# An antibody Fv against a Campylobacter DUF1018 protein

The site on this Campylobacter DUF1018 domain-containing protein poses a mixed chemical problem. Its helices set greasy side chains and a tyrosine among lysines, while the adjoining loop offers exposed backbone and acidic groups. A binder has to cover the nonpolar patches without leaving charges or hydrogen-bonding groups stranded.

Target sequence: MTEKQAMLRRQLLSKIHTHKRYKELKASDAWETFLDCHFKICSSAKLSIKELYSCLDLLNGAINSVDEIDFKGREVIARDKKAISSAAQVDRIKELMKIIGWDELRLKKFVIKQLKIIADPFKMSVKNSSKLIYILGKIAKDKKA

Starting Fv: VH: QVQLQESGPGLVAPSQSLSITCTVSGFSLSSYSFNWVRQPPGKGLEWLGMIGAGEDEYYNSALKSRLSISKDNSKSQVFLKMNSLHTDDTARYYCARIGRPYRYYWGQGTTLTVSS VL: DIVLTQSPASLSASVGETVTITCRASGNVGFYLAWYQQKQGKSPQLLVYSVFLLEDGVPSRFSGSGSGTQYSLKINSLQPEDFGSYYCQHYDENPWTFGGGTKLEIK

Backbone model:
């Protein structure tokens, strides 16, 4: 996935997540049901660019259903799992480090020793960065009092 | 298979009204938005307006006072009506459904000539 | 309403040449710009959406670029089947509008 495609995806996701109808669905605990109904998935982050456009059309009331699932576009996203972590994932890791009170050395030790991942925690795969974010999120939750 | 077919009167006198019908098949009319686009002979495309799945209507601001778009879901038809015709309204008129990836599914168009 | 201004209005070029068509928007349309090709006597066909994404089946010699209010369509190594008219269209806020078109003629 190119940098332009990643920028477009972020903008479309931002339009979806700031949409009035999205906020209403999210508040009613209906967002994942909406995605499952129209796209057979539970996360908008897994939608292709074509499907993100369709999602906005649904929210805007321009359409009430979608023609088909974009399996080819979803394969592009799945292959991007081998890409290094995004700026957003790095920012989230750094935010969690601040909450927990860890420096970079502590983070590197944690990743190598506890997660058994031999990589730079800021240049890991998307998949491993997501694992780290999840685990750091649990640690940050335990740290709060 | 998605199909759209425009039909209209072909020839109309100035100051009269136009009604063009788009008959659709291969999908539910109530689930999609429809656009009307025209093209005068030898000239470019002009977007006229659309009707959404929720039946909200949007029109080209220059033509809004003369245009009306409607649909009849039971007949699988979308209608374009235009009043107070001028010779400048001579064009090929297309209906189009928005599809993926942001592709209009176009009809073949129907020609309108406005002439006395 | 956003006005799209295409240039040139017409263009003659030989097979094998590279041509560029431009589209200027009266306001920022972001990524929400498409390019259509229309061959004589036929309906318009989508070439490019989101400024730079090729529709399925469109040859890679077509490319789109631009941002904000300035956009272009580039055709490398022009082929005989590429002659016809080209239109930009925005699909940001309503109303959606088309550019005035560019007629591409083969010398």
């Amino acid at each position: 996935m190119t940098e332009k495609q990643a920028m477009l995806r972020r903008q479309l996701l931002s339009k979806i997540h700031t949409h009035k109808r999205y906020k209403e669905l999210k508040a009613s605990d209906a967002w994942e049901t909406f995605l499952d109904c129209h796209f057979k998935i539970c996360s908008s982050a897994k939608l292709s660019i074509k499907e993100l456009y369709s999602c906005l059309d649904l929210l805007n009331g321009a359409i009430n259903s979608v023609d088909e699932i974009d399996f080819k576009g979803r394969e592009v996203i799945a292959r991007d799992k081998k890409a290094i972590s995004s700026a957003a994932q790095v920012d989230r890791i750094k935010e969690l480090m601040k909450i927990i009170g860890w420096d970079e050395l502590r983070l590197k030790k944690f990743v190598i020793k506890q997660l058994k991942i031999i990589a730079d925690p800021f240049k890991m795969s998307v998949k491993n960065s997501s694992k780290l974010i999840y685990i750091l999120g649990k640690i940050a939750k335990d740290k709060k009092a | 298979q998605v199909q759209l077919q425009e039909s209209g009167p072909g020839l109309v006198a100035p100051s009269q009204s136009l009604s063009i019908t788009c008959t659709v098949s291969g999908f539910s009319l109530s689930s999609y938005s429809f656009n009307w686009v025209r093209q005068p002979p030898g000239k470019g495309l002009e977007w006229l307006g659309m009707i959404g799945a929720g039946e909200d209507e949007y029109y080209n601001s220059a033509l809004k006072s003369r245009l009306s778009i409607s649909k009849d879901n039971s007949k699988s038809q979308v209608f374009l009506k235009m009043n107070s015709l001028h010779t400048d309204d001579t064009a090929r008129y297309y209906c189009a459904r928005i599809g993926r990836p942001y592709r209009y599914y176009w009809g073949q168009g129907t020609t309108l000539t406005v002439s006395s | 309403d956003i006005v799209l201004t295409q240039s040139p209005a017409s263009l003659s070029a030989s097979v094998g040449e590279t041509v560029t068509i431009t589209c200027r928007a009266s306001g920022n349309v972001g990524f929400y710009l498409a390019w259509y090709q229309q061959k004589q006597g036929k309906s318009p066909q989508l070439l490019v959406y989101s400024v730079f994404l090729l529709e399925d089946g469109v040859p890679s010699r077509f490319s789109g670029s631009g941002s904000g209010t300035q956009y272009s369509l580039k055709i490398n190594s022009l082929q005989p089947e590429d002659f016809g008219s080209y239109y930009c269209q925005h699909y940001d806020e309503n109303p959606w509008t088309f550019g005035g078109g560019t007629k591409l003629e083969i010398k």

Nothing here has been made or assayed; all structures and binding effects are computed. H: and L: mark the Fv's heavy and light chains, each numbered sequentially, and unprefixed residues belong to the target. Each mutant is built on and compared with the reference, the best design so far.

## H:Arg97Tyr/L:Phe52Trp

In the starting Fv, H:Arg97 forms a salt bridge with Asp67, and L:Phe52 lies against Lys4, Gln5 and Leu8. Replacing them with tyrosine and tryptophan is predicted to impair binding. The mutant cannot be placed reliably; the lost charge pair or the larger ring could be responsible.

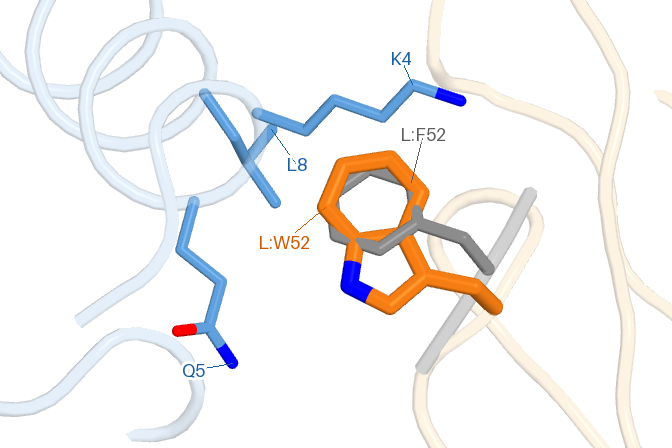
L:Phe52Trp beside Lys4, Gln5 and Leu8, with the old side chain gray, the new one orange and target residues blue. Only one of the repeated predictions is pictured each time, with dashes for its possible hydrogen bonds; the text follows the consensus of the predictions, so the two can differ.

## H:Pro101Glu

Here glutamate replaces a CDR-H3 proline that rests on Lys50. The predicted grip loosens, and no convincing pose emerges. A carboxylate might pair with the lysine, but it is costly to desolvate and could be repelled by nearby Asp57.

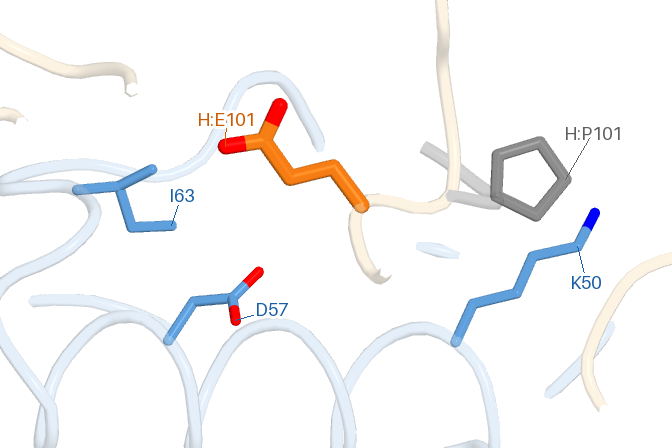
H:Pro101Glu laid onto the reference pose, near Lys50, Asp57 and Ile63.

## H:Ser30Lys/H:Ala53Lys/H:Arg100Gln

H:Ser30 hydrogen-bonds to Asn64 through backbone, H:Ala53 pairs main chains with Ala62 and touches Ile63, and H:Arg100 leans on Lys50. The computed effect of changing all three is detrimental. The pose is uncertain, though long lysines may crowd the close approach to the target loop.

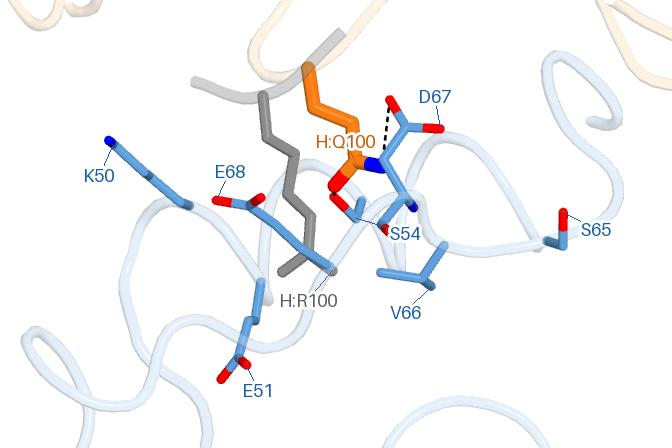
H:Arg100Gln with Lys50, Glu51, Ser54 and the Ser65–Glu68 stretch.

## H:Ser30Leu/H:Pro101Gln

This mutant puts leucine at the Asn64 contact and glutamine in place of the proline on Lys50. It is predicted to bind less well, and its position is unresolved. Glutamine is neutral, so charge may not be the whole difficulty at H:101, although the leucine confounds that comparison.

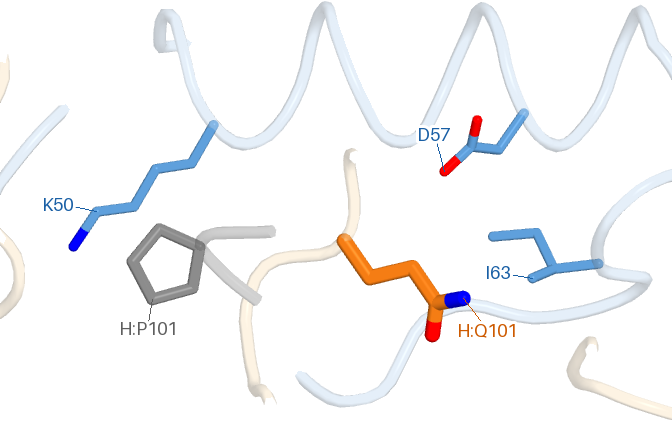
H:Pro101Gln superposed on the reference pose, with Lys50, Asp57 and Ile63.

## H:Pro101Glu/L:Asp56Tyr

Both original residues meet Lys50, the proline by packing and the aspartate by a salt bridge. The modelled grip slackens, with no dependable pose. The glutamate is already unfavorable alone, so the cost of removing the bridge cannot be separated out.

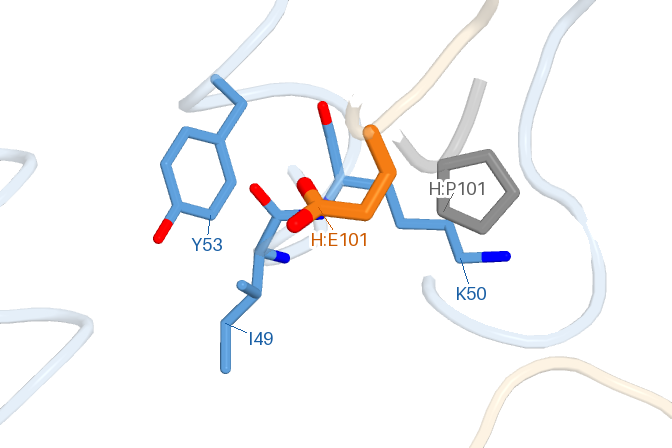
H:Pro101Glu shown with Ile49, Lys50 and Tyr53.

## L:Tyr49Gly/L:Phe52Leu

The framework residue L:Tyr49 packs against Lys50, while L:Phe52 covers Lys4, Gln5 and Leu8. The predicted effect of shrinking both is severely detrimental. No binding mode stands out. Removing two rings presumably sacrifices packing, and glycine may also loosen the backbone leading into CDR-L2.

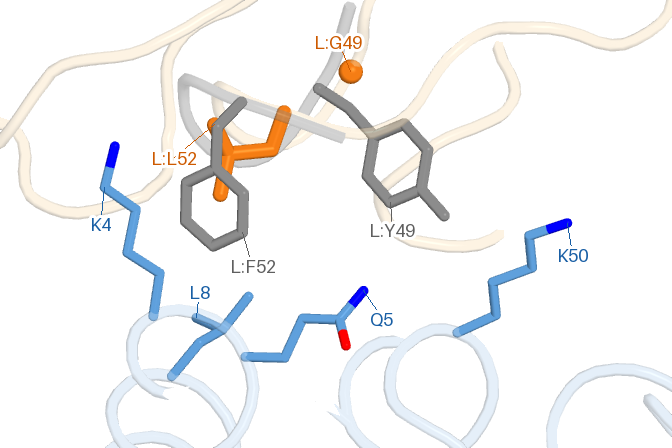
L:Tyr49Gly/L:Phe52Leu laid onto the reference pose, near Lys4, Gln5, Leu8 and Lys50.

## L:Phe31Arg

L:Phe31 sits on Met7, Leu8 and Gln11. Arginine here is expected to weaken binding greatly, and the complex becomes ill-defined. The likely reason is that a cation replaces a ring on a largely greasy patch, in a helix already rich in positive charge.

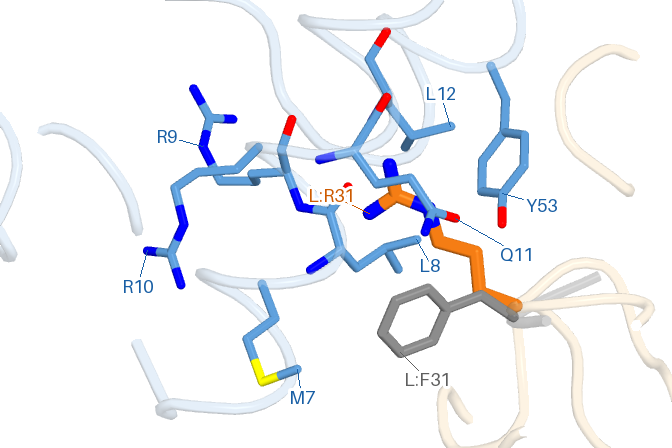
L:Phe31Arg overlaid on the reference pose, with Met7 through Leu12 and Tyr53.

## H:Gly99Arg/H:Pro101Ser

H:Gly99 only grazes Asp67, and H:Pro101 rests on Lys50. With arginine and serine in their places, the predicted grip tightens, and this mutant becomes the reference.

H:Arg99 brushes Asp57 and Ile63, H:Ser101 brushes Lys50 and Tyr53, and H:Ser31 gains a hydrogen bond to Asn64. Such light contacts hardly explain the gain. Arginine may suit the acidic surroundings, and serine may fit where the longer glutamate and glutamine do not.

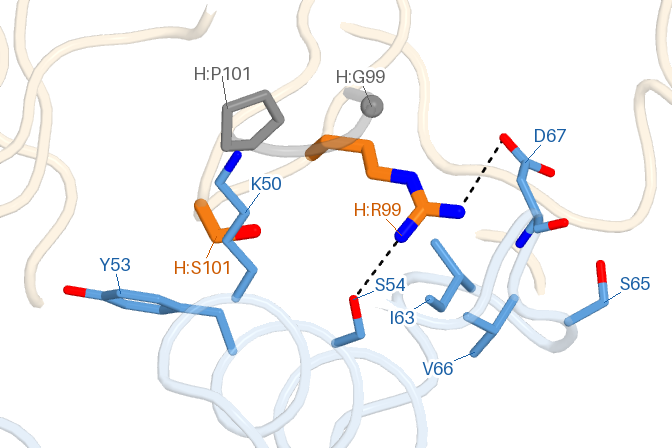
H:Gly99Arg/H:Pro101Ser, with the old binder laid onto the new pose, near Lys50, Tyr53, Ile63 and Asp67.

## H:Ser31Asn/H:Gly52Leu

H:Ser31 hydrogen-bonds to Asn64 and Ser65, while H:Gly52 scarcely reaches Gly61. The computed effect of enlarging both is favorable, and the pair is kept.

H:Asn31 preserves the main-chain bond to Asn64, exchanging the other hydrogen bonds for packing on Asn64 and Ser65. H:Leu52 lies over Gly61 and Ala62. Together they seem to cover the loop more fully.

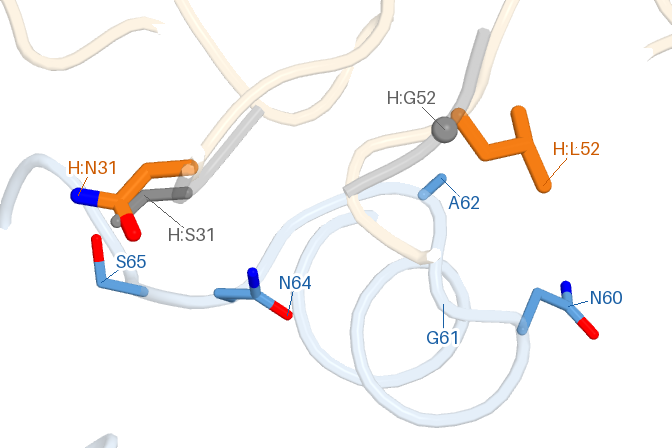
H:Ser31Asn/H:Gly52Leu beside Asn60, Gly61, Ala62, Asn64 and Ser65.

## H:Ala53Asn/L:Ser50Phe

H:Ala53 now pairs main chains with Gly61 and touches Ile63; L:Ser50 hydrogen-bonds to Tyr53. Substituting both is predicted to impair binding badly. There is no trustworthy pose, but phenylalanine cannot make the serine's bond and may collide with the tyrosine. The asparagine could also contribute.

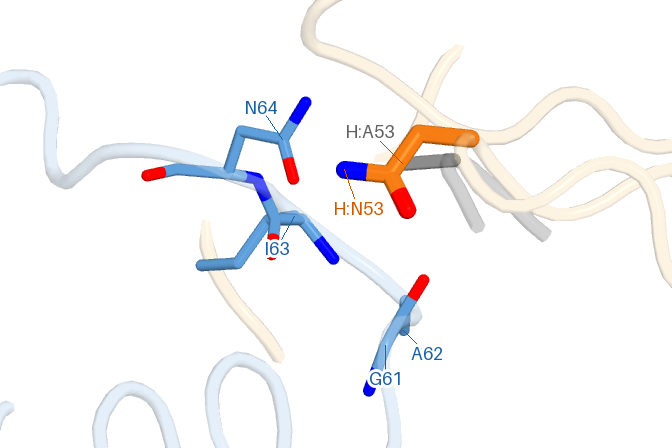
H:Ala53Asn alongside Gly61, Ala62, Ile63 and Asn64.

## H:Ser33Asn/L:Tyr32Asn

H:Ser33 hydrogen-bonds to the backbone of Ala62. L:Tyr32 bonds to Gln11 and packs on Gln11, Leu12, Lys15 and Tyr53. With asparagine at both positions, the modelled grip loosens sharply and the pose is indeterminate. A short amide probably cannot span the ring's footprint, and it may be too bulky at H:33.

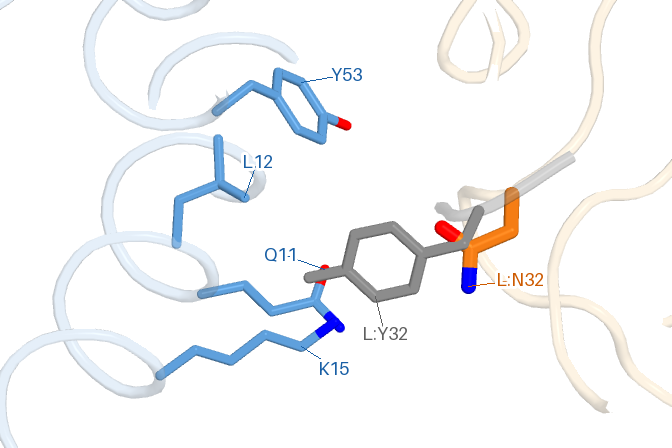
L:Tyr32Asn with Gln11, Leu12, Lys15 and Tyr53.

## H:Arg100Gln

In the current reference, H:Arg100 has no persistent target contact. The predicted effect of glutamine, now introduced alone, is favorable, and it is carried forward.

H:Gln100 packs on Tyr53 and hydrogen-bonds to Ser54, although H:Arg103 now lies close to the like-charged Lys50. A neutral amide plausibly suits this lysine's neighborhood better than a cation. Its earlier showing may reflect the accompanying lysine substitutions or the different reference.

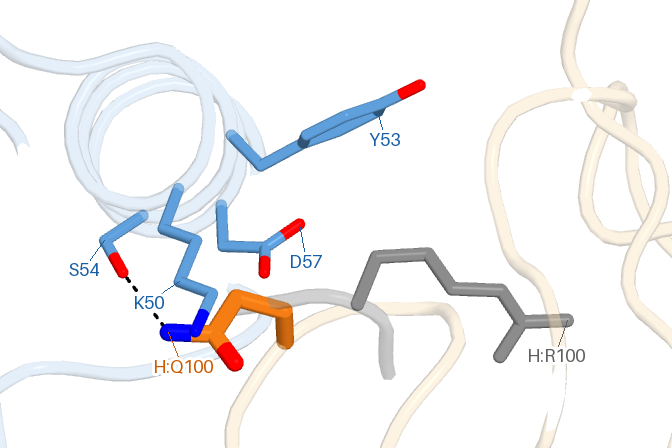
H:Arg100Gln among Lys50, Tyr53, Ser54 and Asp57.

## H:Ala53Thr/H:Arg103Leu

H:Ala53 contacts Gly61 and Ile63, and H:Arg103 sits near Lys50. Threonine and leucine here are expected to improve binding, giving a new reference.

H:Thr53 keeps the main-chain bond, adds another to Gly61's backbone, and packs on Gly61, Ile63 and Asn64. H:Leu103 makes no lasting contact but removes a likely repulsion. Either could account for the gain. Meanwhile H:Tyr32 gains packing on Asp67, H:Ile98 on Asp57 and H:Gln100 on Lys50; the glutamine's Ser54 bond and H:Tyr102's packing on Tyr53 are lost.

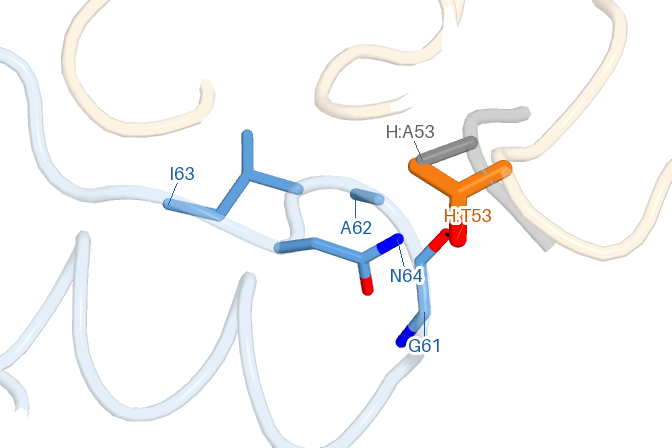
H:Ala53Thr next to Gly61, Ala62, Ile63 and Asn64.

## H:Thr53Leu/L:Ser50Trp

This mutant replaces the threonine bonded to Gly61 and the serine bonded to Tyr53. The predicted grip is greatly loosened, with no credible pose. Losing both hydroxyls while adding bulk is a plausible cause, but positions H:53 and L:50 again change together, so neither can be singled out.

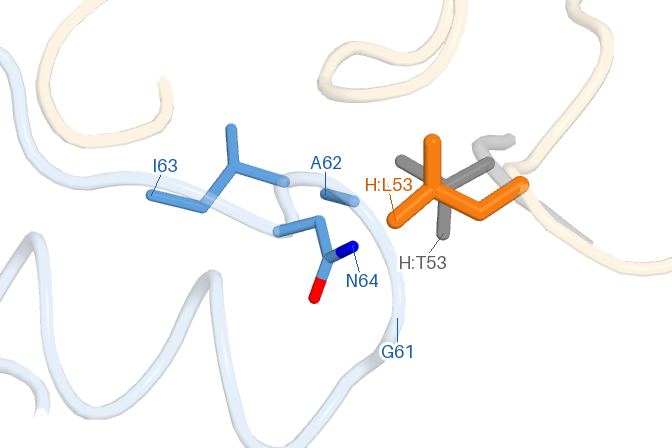
H:Thr53Leu against the Gly61–Asn64 stretch.

## H:Tyr32Asn/L:Tyr32His

H:Tyr32 packs on Ile63 and Asp67 and hydrogen-bonds to Asp67 and the Ser65 backbone. L:Tyr32 bonds to Gln11 and covers Leu12, Lys15 and Tyr53. The computed effect of replacing both is strongly detrimental.

H:Asn32 merely skims Ala62 and Ile63, L:His32 packs and bonds only with Lys15, and H:Asn31 loses its packing on Ser65. A new salt bridge from L:Asp92 to Lys15 and packing of L:Ser50 on Tyr53 apparently cannot compensate for the tyrosines' reach.

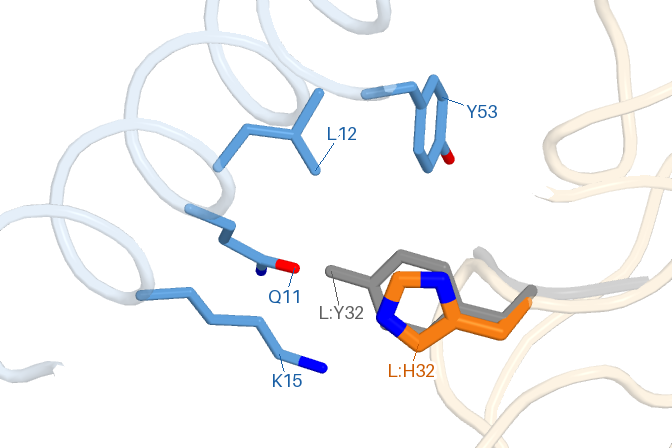
L:Tyr32His shown with Gln11, Leu12, Lys15 and Tyr53.

## L:Tyr49Asn/L:Tyr91Phe/L:Asp92Thr

L:Tyr49 packs on Lys50 and Tyr53, L:Tyr91 packs and hydrogen-bonds with Tyr53, and L:Asp92 just reaches Lys15. Changing all three is predicted to improve binding, and the substitutions are retained.

L:Asn49 and L:Phe91 only brush Tyr53, and L:Thr92 has no stable contact. H:Arg99 loses a salt bridge to Glu68, and L:Leu53 leaves Ile49. However, H:Ser101 now bonds to Tyr53's backbone, and H:Tyr102 both bonds and packs with that residue. Trimming the light chain may let CDR-H3 settle around Tyr53.

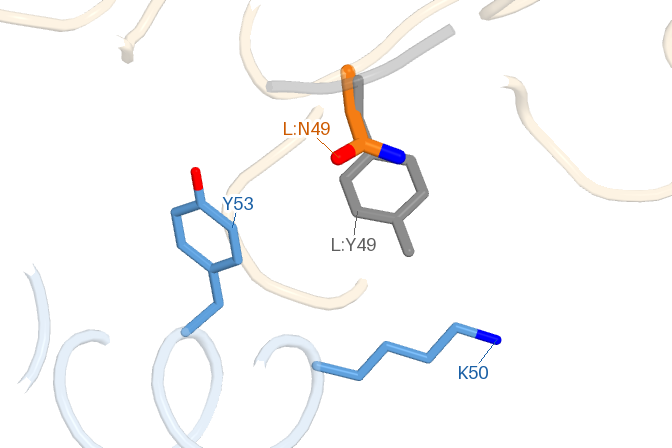
L:Tyr49Asn beside Lys50 and Tyr53.

## The resulting Fv

This last reference is the best design overall, with a confidently modelled interface and much better predicted binding than the start. It carries H:Ser31Asn/H:Gly52Leu/H:Ala53Thr/H:Gly99Arg/H:Arg100Gln/H:Pro101Ser/H:Arg103Leu and L:Tyr49Asn/L:Tyr91Phe/L:Asp92Thr.

Final Fv: VH: QVQLQESGPGLVAPSQSLSITCTVSGFSLSNYSFNWVRQPPGKGLEWLGMILTGEDEYYNSALKSRLSISKDNSKSQVFLKMNSLHTDDTARYYCARIRQSYLYYWGQGTTLTVSS VL: DIVLTQSPASLSASVGETVTITCRASGNVGFYLAWYQQKQGKSPQLLVNSVFLLEDGVPSRFSGSGSGTQYSLKINSLQPEDFGSYYCQHFTENPWTFGGGTKLEIK

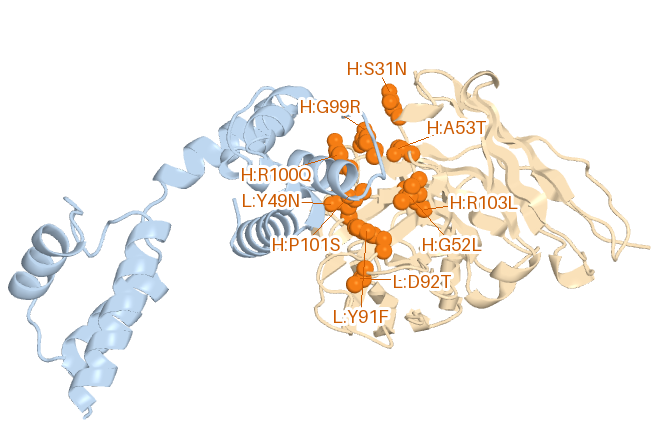
The whole final complex, with the target pale blue, the binder pale orange and side chains that differ from the start as orange spheres.

## What the target wants

On the N-terminal helix, the predictions favor aromatic cover: phenylalanine at L:31 over Met7 and Leu8, tyrosine at L:32 across Gln11, Leu12 and Lys15, and phenylalanine at L:52 against Lys4 and Gln5.

Along the Gly61–Asp67 loop, they favor backbone hydrogen bonding by compact polar residues: H:Ser30, H:Asn31, H:Ser33 and H:Thr53. H:Tyr32 and H:Arg97 hold Asp67.

Around Lys50, Tyr53 and Asp57, they favor neutral hydrogen-bonding side chains at H:Gln100, H:Ser101, H:Tyr102 and L:Ser50, with L:Asp56 countering the lysine. Not every ring is needed, since the best design does without L:Tyr49.

The predictions argue against arginine at L:31, glutamate at H:101 and cations near Lys50. Bulk at H:53 or L:50 and smaller residues at either chain's position 32 also look unfavorable, though that evidence comes only from combined substitutions.